Side-chain swaps in a nanobody against a ketosteroid isomerase homolog

The starting design is a 126-residue nanobody (VHH) that rests all three CDR loops on a ketosteroid isomerase homolog from Gammaproteobacteria. Every structure and binding change described here is a computational prediction, and none has been checked by measurement.

Target sequence: MTDQDHAKQIRQLIDGWSQAVARKDVGAIMQFYSPPLRAFDAIGPLQFQSRDAYQQHWQHCMTFCPGEFRFEVHQLDVQADNELAFCHFLNYGGGTDSEGQLHLCWLRCTQCWQLQPDGWKIIHEHFSVPVDMKSGKGQFDLKPDGL

Starting nanobody: QVQLQESGGGLVQPGSSLRLSCAASGFDFDFVFFHWVRQAPGKGPEWVSIIMQIFDMKNYATSVKGRFSISRDNPSKTLYLQMNSLRPEDSAVYYCARDDQLLPEEEILANLEDYRGQGTQVTVSS

Backbone model:
């Protein structure tokens, strides 16, 4: 298989992953992750060092959005060989809170994938927003140029 | 020093409303999550509500949903709990608790002394 064929596989996996997130299926979401995992989310603890801890975080965050959920991958770039892949994209996502209000924001995302005996798995994931240096706050209101 | 001070409790009749306040100092109010937790005499603590720093997203225990509303005012460094349609089973000491890690509710409850203020008593009695 060529590097282009591996990148196509990763794009298809990312599509399946994003659909699992959009339907809030934490069980299906976690199937994409390797048990050895290091993840950095935009909120909460500094890091997650296991799939179990990251699963609990996903479950906890989903409780804030009991209504409809959106999770879109934009400007996806994938580079892959036969053993490793990485990608980066902008995530447009969020959900409907208990008061019926939809909250959407843009996050930056990087994923690192590794081919394991049972298929390609995420071994590292990083969500972030820029910090506003004046306030010290994360900038959840930024958006891509031209949008 | 980190300090949380709950106030606004009292003795009220069933069906009444109360607004609790939690004044905070000694930390960056804007960068933490806040919980309300309550504890009735002789019982374990019960989680009531959380407010996130992001978009003020909120969640509630099933027993209070639709009756209680959490809010905060960042300029005044004050957290609020509006309690409507109060019932005798809402009688408890109410605590605010700070959470800078988005901890699971069970961890907040298990280590409540590490996160809470002194509490304010709410008594709902005819």
């Amino acid at each position: 298989m060529t590097d282009q064929d591996h990148a196509k596989q990763i794009r298809q996996l990312i599509d399946g992953w994003s659909q699992a997130v959009a339907r809030k299926d934490v069980g299906a979401i976690m199937q994409f992750y390797s048990p050895p995992l290091r993840a950095f989310d935009a909120i909460g603890p500094l890091q997650f060092q296991s799939r179990d801890a990251y699963q609990q975080h996903w479950q906890h965050c989903m409780t804030f959005c009991p209504g409809e959920f959106r999770f879109e991958v934009h400007q996806l770039d994938v580079q892959a060989d036969n053993e490793l892949a990485f990608c980066h994209f902008l995530n447009y996502g969020g959900g409907t809170d208990s008061e019926g209000q939809l909250h959407l924001c843009w996050l930056r995302c990087t994923q690192c994938w590794q081919l394991q005996p049972d298929g390609w798995k995420i071994i590292h994931e990083h969500f972030s927003v820029p910090v506003d240096m004046k306030s010290g706050k994360g900038q959840f209101d930024l958006k891509p140029d031209g949008l | 020093q980190v300090q949380l001070q709950e106030s606004g409790g009292g003795l009220v009749q069933p069906g009444s409303s109360l607004r609790l306040s939690c004044a905070a100092s000694g930390f960056d109010f804007d960068f933490v999550f806040f919980h309300w937790v309550r504890q009735a005499p002789g019982k374990g603590p019960e989680w009531v509500s959380i407010i996130m720093q992001i978009f003020d997203m909120k969640n509630y225990a099933t027993s209070v949903k639709g009756r209680f509303s959490i809010s905060r005012d960042n300029p005044s460094k004050t957290l609020y709990l509006q309690m409507n349609s109060l019932r005798p089973e809402d009688s408890a000491v109410y605590y605010c608790a700070r959470d800078d890690q988005l901890l699971p509710e069970e961890e907040i409850l298990a280590n409540l002394e590490d996160y809470r203020g002194q509490g304010t008593q709410v008594t709902v009695s005819s």

Numbering runs sequentially along each chain, without an antibody scheme. In the binder's CDR2, Ile50, Met52, Met57 and Asn59 gather around target Phe64. Binder Ile54 lies against target Ile43 and Phe140, Phe55 and Met57 meet target His103, and Lys58 pairs with target Glu99. In CDR3, Leu102 and Leu103 engage the target helix at His60, while Asp30 and Phe31 of CDR1 reach the target loop at Lys137. Each variant carries swaps in the binder and is compared with the template, the best design so far.

1. What does F55L/P104N do? Result: Predicted affinity is about the same, and the template stays. Binder Phe55 lies against target His103 and Cys105, whereas leucine keeps only His103. In CDR3, Asn104 sits more firmly on target His60, which proline only grazes. An aromatic ring appears dispensable at position 55, although the swaps could offset each other.

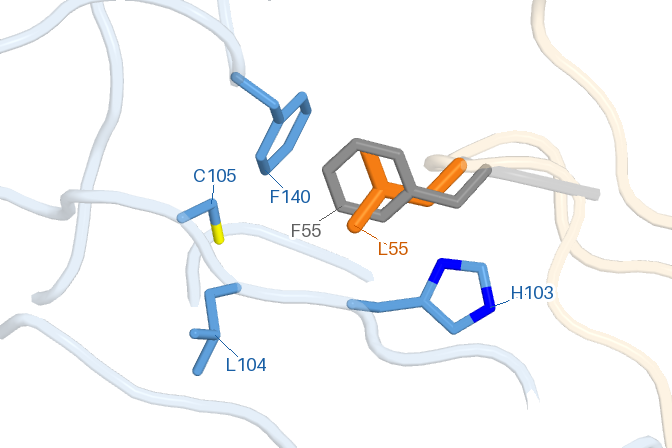
F55L is shown with the old side chain in gray, the new one in orange, and target His103, Leu104, Cys105 and Phe140 in blue. Dashes in these pictures mark polar contacts in a single prediction; some don't hold up in repeat predictions, and the text doesn't count them.

2. How does M52G fare? Result: It is predicted to weaken binding and is dropped. Binder Met52 presses against target Phe64, but glycine has no side chain and makes no lasting contact. New contacts appear elsewhere, including binder Met57 with target Cys65, yet they seem unable to replace the lost nonpolar cover on the ring.

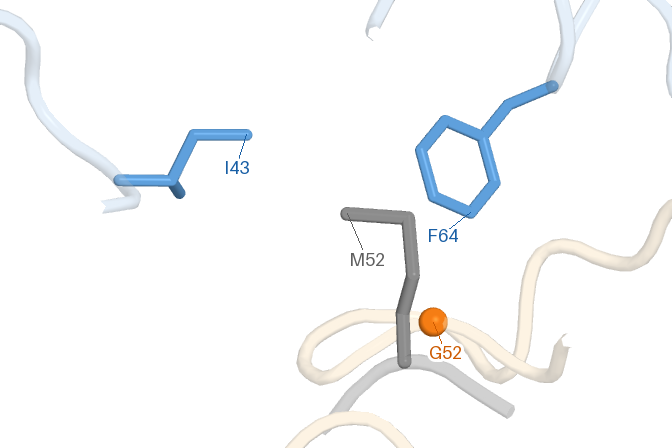
M52G is shown with target Ile43 and Phe64.

3. What follows from L102H/P104S? Result: Predicted affinity decreases sharply, so the template stands. Binder Leu102 normally nestles among target Ile43, His60 and Phe64, with Pro104 at the edge of the site. The variant cannot be placed reliably. Polar histidine may suit this largely greasy patch poorly, though the serine could contribute.

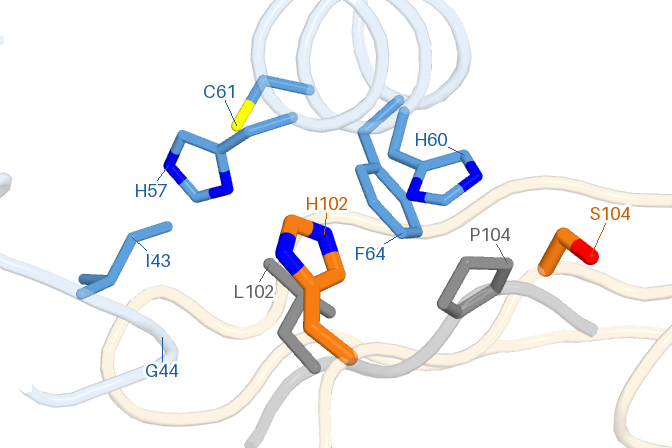
L102H/P104S is shown with target Ile43, His57, His60, Cys61 and Phe64.

4. What about M52Q/L103R? Result: This variant is expected to be a much weaker binder and is set aside. In the template, Met52 touches target Phe64 and Leu103 hydrogen-bonds through its backbone to target His60. No dependable pose emerges for the variant. A polar amide beside the target's ring is a plausible cost, but this pair alone cannot separate it from the added charge.

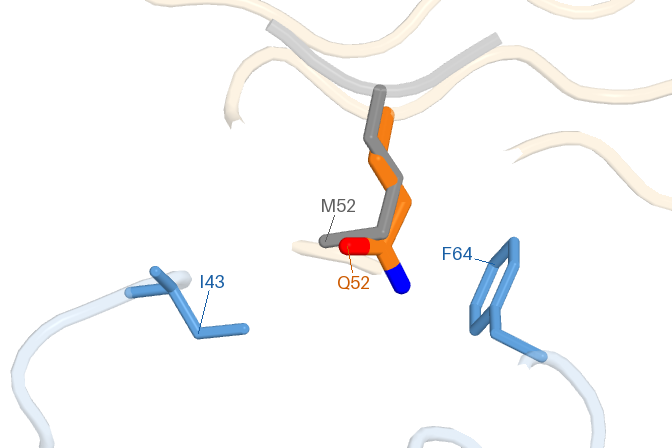
M52Q appears beside target Ile43 and Phe64.

5. How does I50M/N59Y/P104L compare? Result: It is predicted to diminish binding, and none of it is kept. Binder Ile50 and Asn59 both border target Phe64, and Asn59 also hydrogen-bonds to target Thr63. A bulky tyrosine might disturb that arrangement, but the new contacts are uncertain and any of the swaps could be responsible.

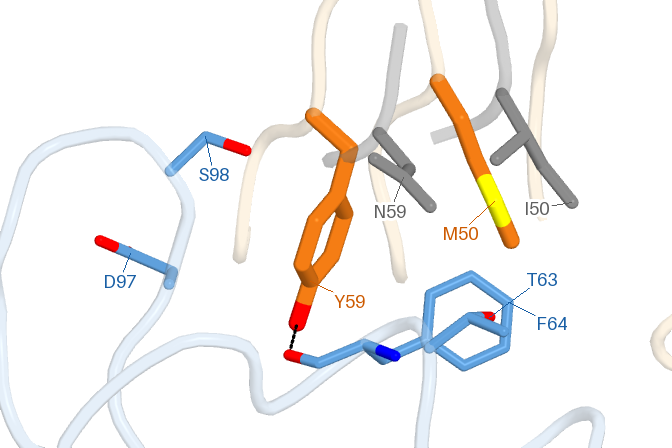
I50M/N59Y is shown with target Thr63, Phe64, Asp97 and Ser98.

6. What happens with K58D/N59S/E105L? Result: The swaps are expected to reduce affinity greatly and are discarded. Binder Lys58 forms a salt bridge with target Glu99, so aspartate may turn attraction into repulsion. Serine shortens the side chain serving target Thr63, while binder Glu105 has no stable contact to lose. Without a trustworthy pose, the cause remains tentative.

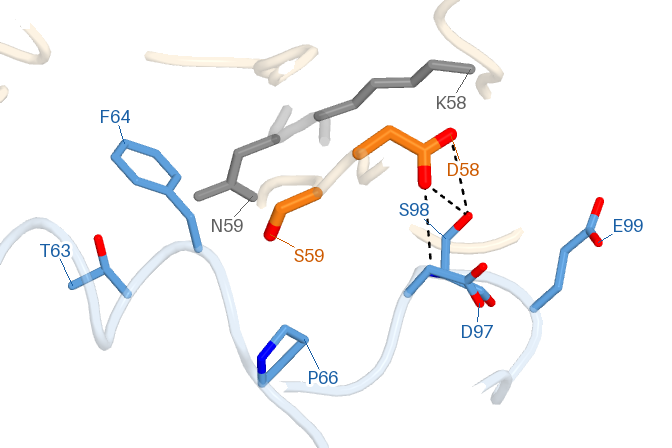
K58D/N59S is drawn with target Thr63, Phe64, Asp97, Ser98 and Glu99.

7. What is the effect of M57Q/K58R? Result: Predicted affinity decreases steeply, leaving the template as it is. Binder Met57 spans target Phe64 and His103, and the variant's own placement is unresolved. Since arginine preserves the positive charge facing target Glu99, the more polar residue at position 57 is the likelier cause.

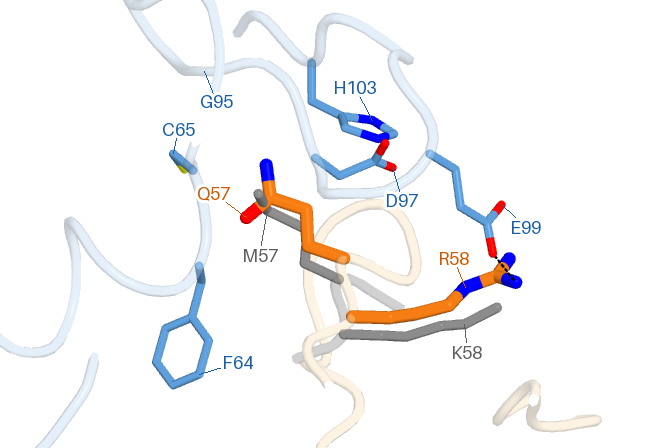
M57Q/K58R is shown with target Phe64, Cys65, Glu99 and His103.

8. How does F55S fare? Result: It is predicted to weaken binding severely and is not kept. Small, polar serine replaces the ring that covers target His103 and Cys105, and no convincing pose remains. Given that leucine is tolerated in variant 1, this target strand seems to need a sizeable hydrophobic partner.

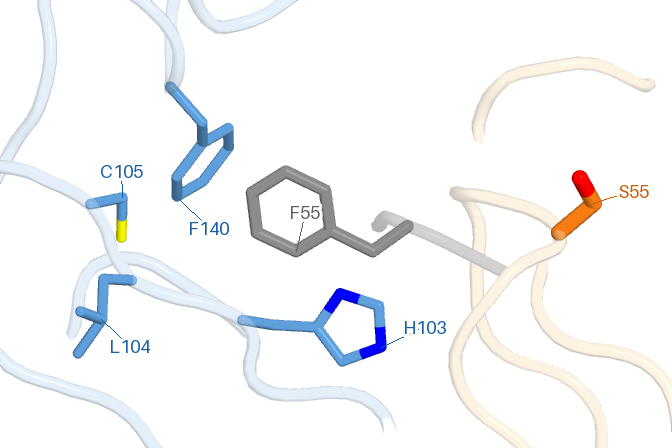
F55S is laid onto the template's pose, with target His103, Leu104, Cys105 and Phe140.

9. What does Q53A do? Result: It is predicted to leave binding essentially unchanged, so the template stays. Neither glutamine nor alanine at this CDR2 position keeps contact with the target. Binder Tyr60 gains a hydrogen bond to target Glu99, with no evident benefit.

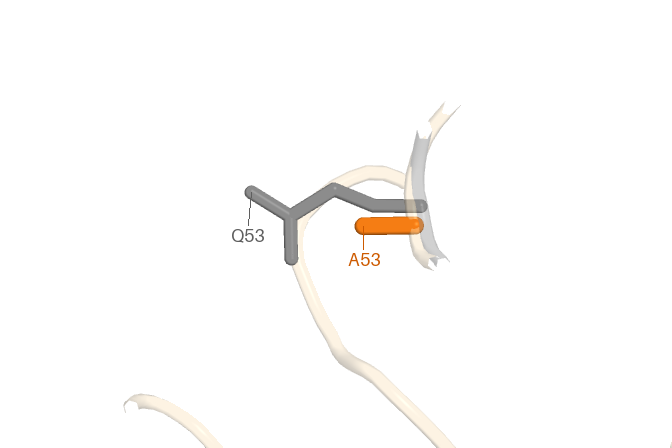
Q53A is shown with no target residue near enough to draw.

10. What follows from F31E/M57D? Result: The variant is expected to be a far weaker binder and is dropped. Acids replace binder Phe31, which rests on target Gly136 and Lys137, and binder Met57, which rests on target Phe64 and His103. The new contacts cannot be assigned. Burying a charge at position 57 is probably costly, in line with variant 7, though neither swap is isolated.

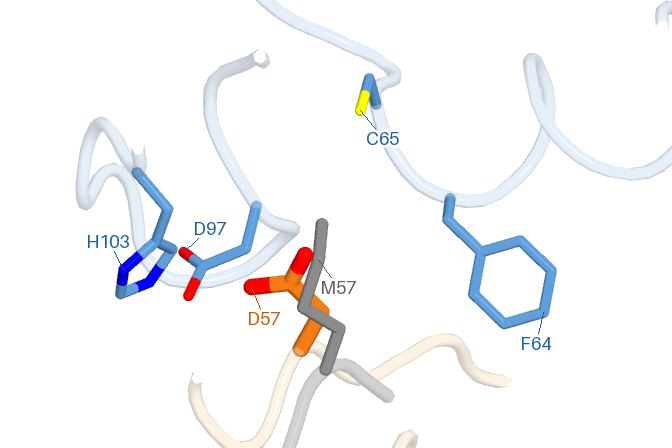
M57D appears with target Phe64, Cys65, Asp97 and His103.

11. What about F55P/N59H/P104S? Result: These swaps are predicted to diminish binding greatly, and the template holds. Proline removes the ring facing target His103 and constrains the CDR2 backbone, while histidine may not reproduce the hydrogen bonds from binder Asn59 to target Thr63. The modelled complex is too uncertain to distinguish these effects from that of Ser104 in CDR3.

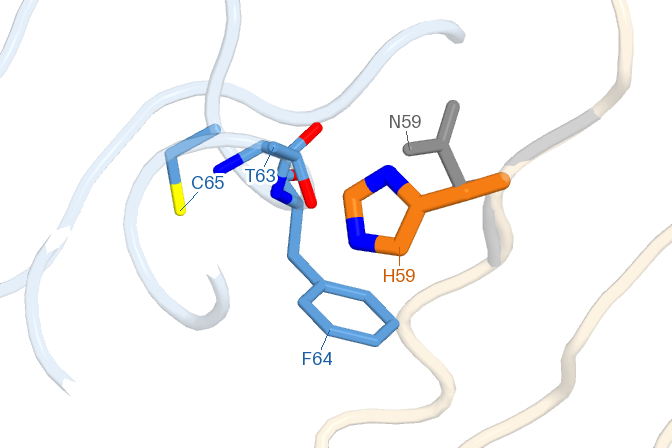
N59H is laid onto the template's pose, with target Thr63, Phe64 and Cys65.

12. How does N59T/L103E compare? Result: It is expected to reduce affinity and is left behind. Binder Thr59 touches target Thr63 and keeps the hydrogen bond to its backbone, but loses the bond to its side chain and the contact with target Phe64. Binder Glu103 retains the backbone bond to target His60. Variant 1 loses the same side-chain bond without a net cost, so the lost packing or the new charge is more suspect.

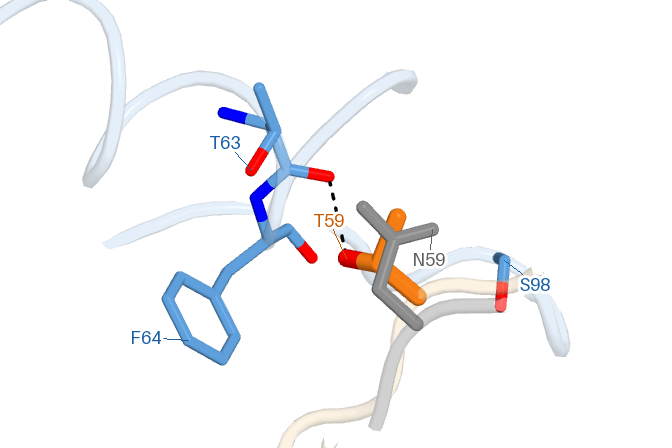
N59T is shown with target Thr63, Phe64 and Ser98.

13. What happens with L102F/P104T? Result: The pair is predicted to strengthen binding, and this variant becomes the template. Binder Phe102 keeps leucine's contacts with target Ile43, His60 and Phe64, extends to His57 and Cys61, and adds a backbone hydrogen bond to His60. Binder Thr104 also settles against target His60. Elsewhere, binder Phe55 reaches target Phe140 and Tyr60 bonds to target Glu99, while Asn59 loses its bond to the side chain of target Thr63. The larger ring probably fills the space along the helix better, although the credit belongs to the pair.

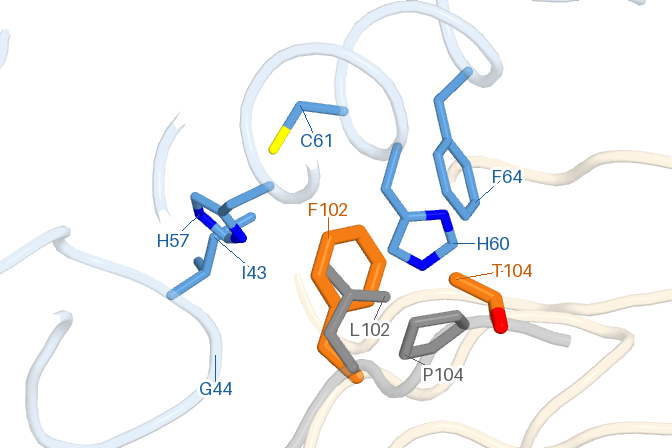
L102F/P104T is drawn with target Ile43, His57, His60, Cys61 and Phe64.

14. What is the effect of D28N/F31N/M52L? Result: Predicted affinity increases, and all three swaps enter the template. Binder Leu52 takes over methionine's contact with target Phe64. In CDR1, Asn28 newly brushes target Ser135, Asn31 only skims the loop that phenylalanine rested on, and Asp30 loses its salt bridge to target Lys137. The contacts do not explain the gain, though leucine may offer similar nonpolar cover with less flexibility.

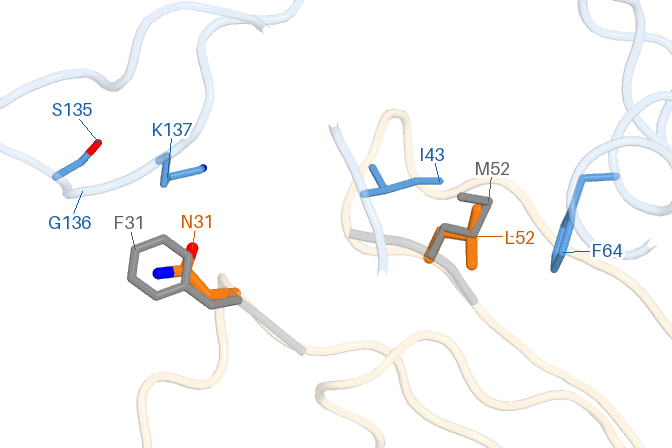
F31N/M52L is shown with target Ile43, Phe64, Ser135, Gly136 and Lys137.

15. How does I54Y/M57T fare? Result: It is expected to be a weaker binder and is not adopted. Binder Tyr54 touches target Ile43 and Phe140, as isoleucine does. The shorter Thr57 still meets target Phe64 but no longer reaches target His103. That lost reach may explain the decline, though a cost from tyrosine cannot be excluded.

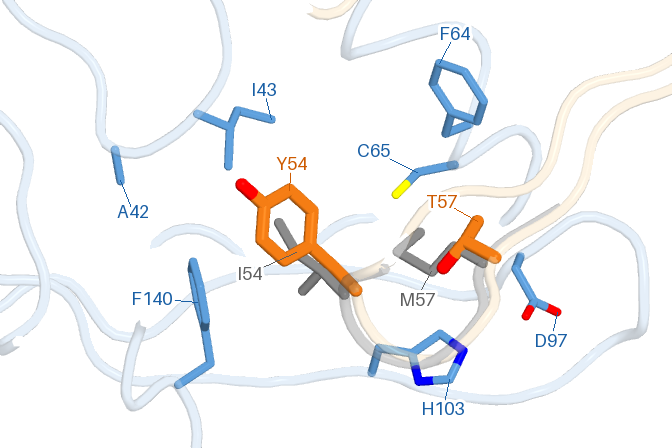
I54Y/M57T appears with target Ile43, Phe64, His103 and Phe140.

16. What does L103R do alone? Result: Predicted affinity holds roughly steady, and the template keeps leucine. Either residue bonds to target His60 through its backbone, which probably explains the tolerance. This points to M52Q as the main liability in variant 4, although the template has since changed.

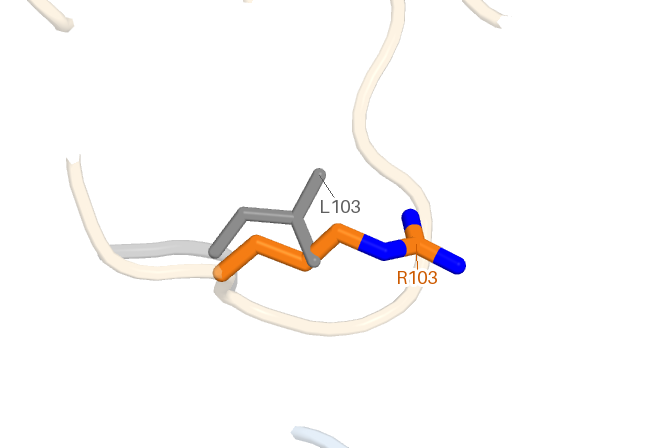
L103R is shown with no target residue close enough to include.

17. How does Q53A fare on the current template? Result: It is predicted to boost binding and is carried forward. Position 53 makes no lasting target contact before or after, but binder Asn31 now rests against target Lys137. The effect may be indirect, through the way the loops settle. Its neutral outcome in variant 9 suggests that it depends on the swaps adopted since.

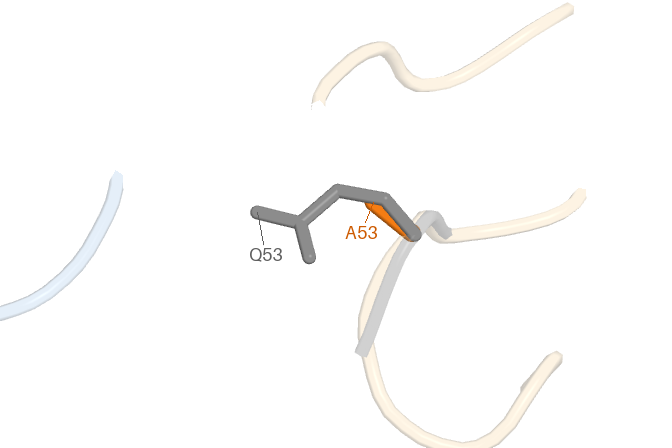
Q53A is drawn with no target residue in range.

18. What follows from F55M/E105P? Result: The variant is expected to bind about as well as the template, which is retained. Like leucine earlier, binder Met55 keeps target His103 and gives up Cys105. Binder Pro105 grazes target His60, where glutamate has no steady contact. Packing between binder Asp30 and target Lys137, and between binder Lys58 and target Glu99, is lost without apparent net cost.

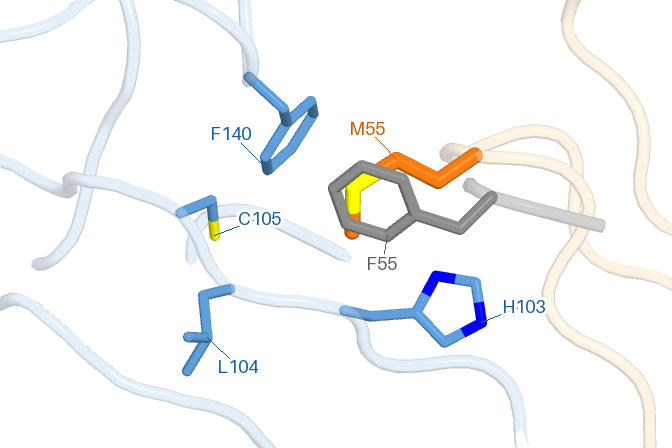
F55M is shown with target His103, Leu104, Cys105 and Phe140.

The best design is variant 17, which carries D28N/F31N/M52L/Q53A/L102F/P104T. It is expected to be a much stronger binder than the starting design, and its interface is predicted with moderate confidence.

Final nanobody: QVQLQESGGGLVQPGSSLRLSCAASGFNFDNVFFHWVRQAPGKGPEWVSIILAIFDMKNYATSVKGRFSISRDNPSKTLYLQMNSLRPEDSAVYYCARDDQFLTEEEILANLEDYRGQGTQVTVSS

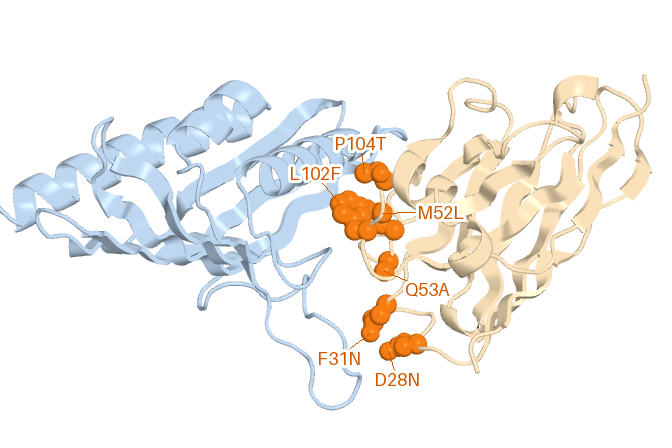
The whole final complex shows the target in pale blue, the binder in pale orange, and side chains that differ from the start as orange spheres.

For this target, the predictions favor hydrophobic cover over its Phe64, Ile43 and His103. The binder supplies this with Ile50, Leu52, Ile54, a long nonpolar Met57, and phenylalanine, leucine or methionine at position 55. Aromatic Phe102, together with Thr104, extends the binder's hold along the target helix. Around this core, binder Asn59 bonds to the backbone of target Thr63, binder Lys58 and Tyr60 engage target Glu99, and the backbone of binder residue 103 bonds to target His60. CDR1 can do without its aromatic contact and salt bridge, and binder Ala53 is favored only in the later template.

The predictions argue most directly against glycine at binder position 52 and serine at 55. From combined swaps, and so less certainly, they also discourage polar residues at 52, 57 and 102, an acid at 58, and replacing Asn59.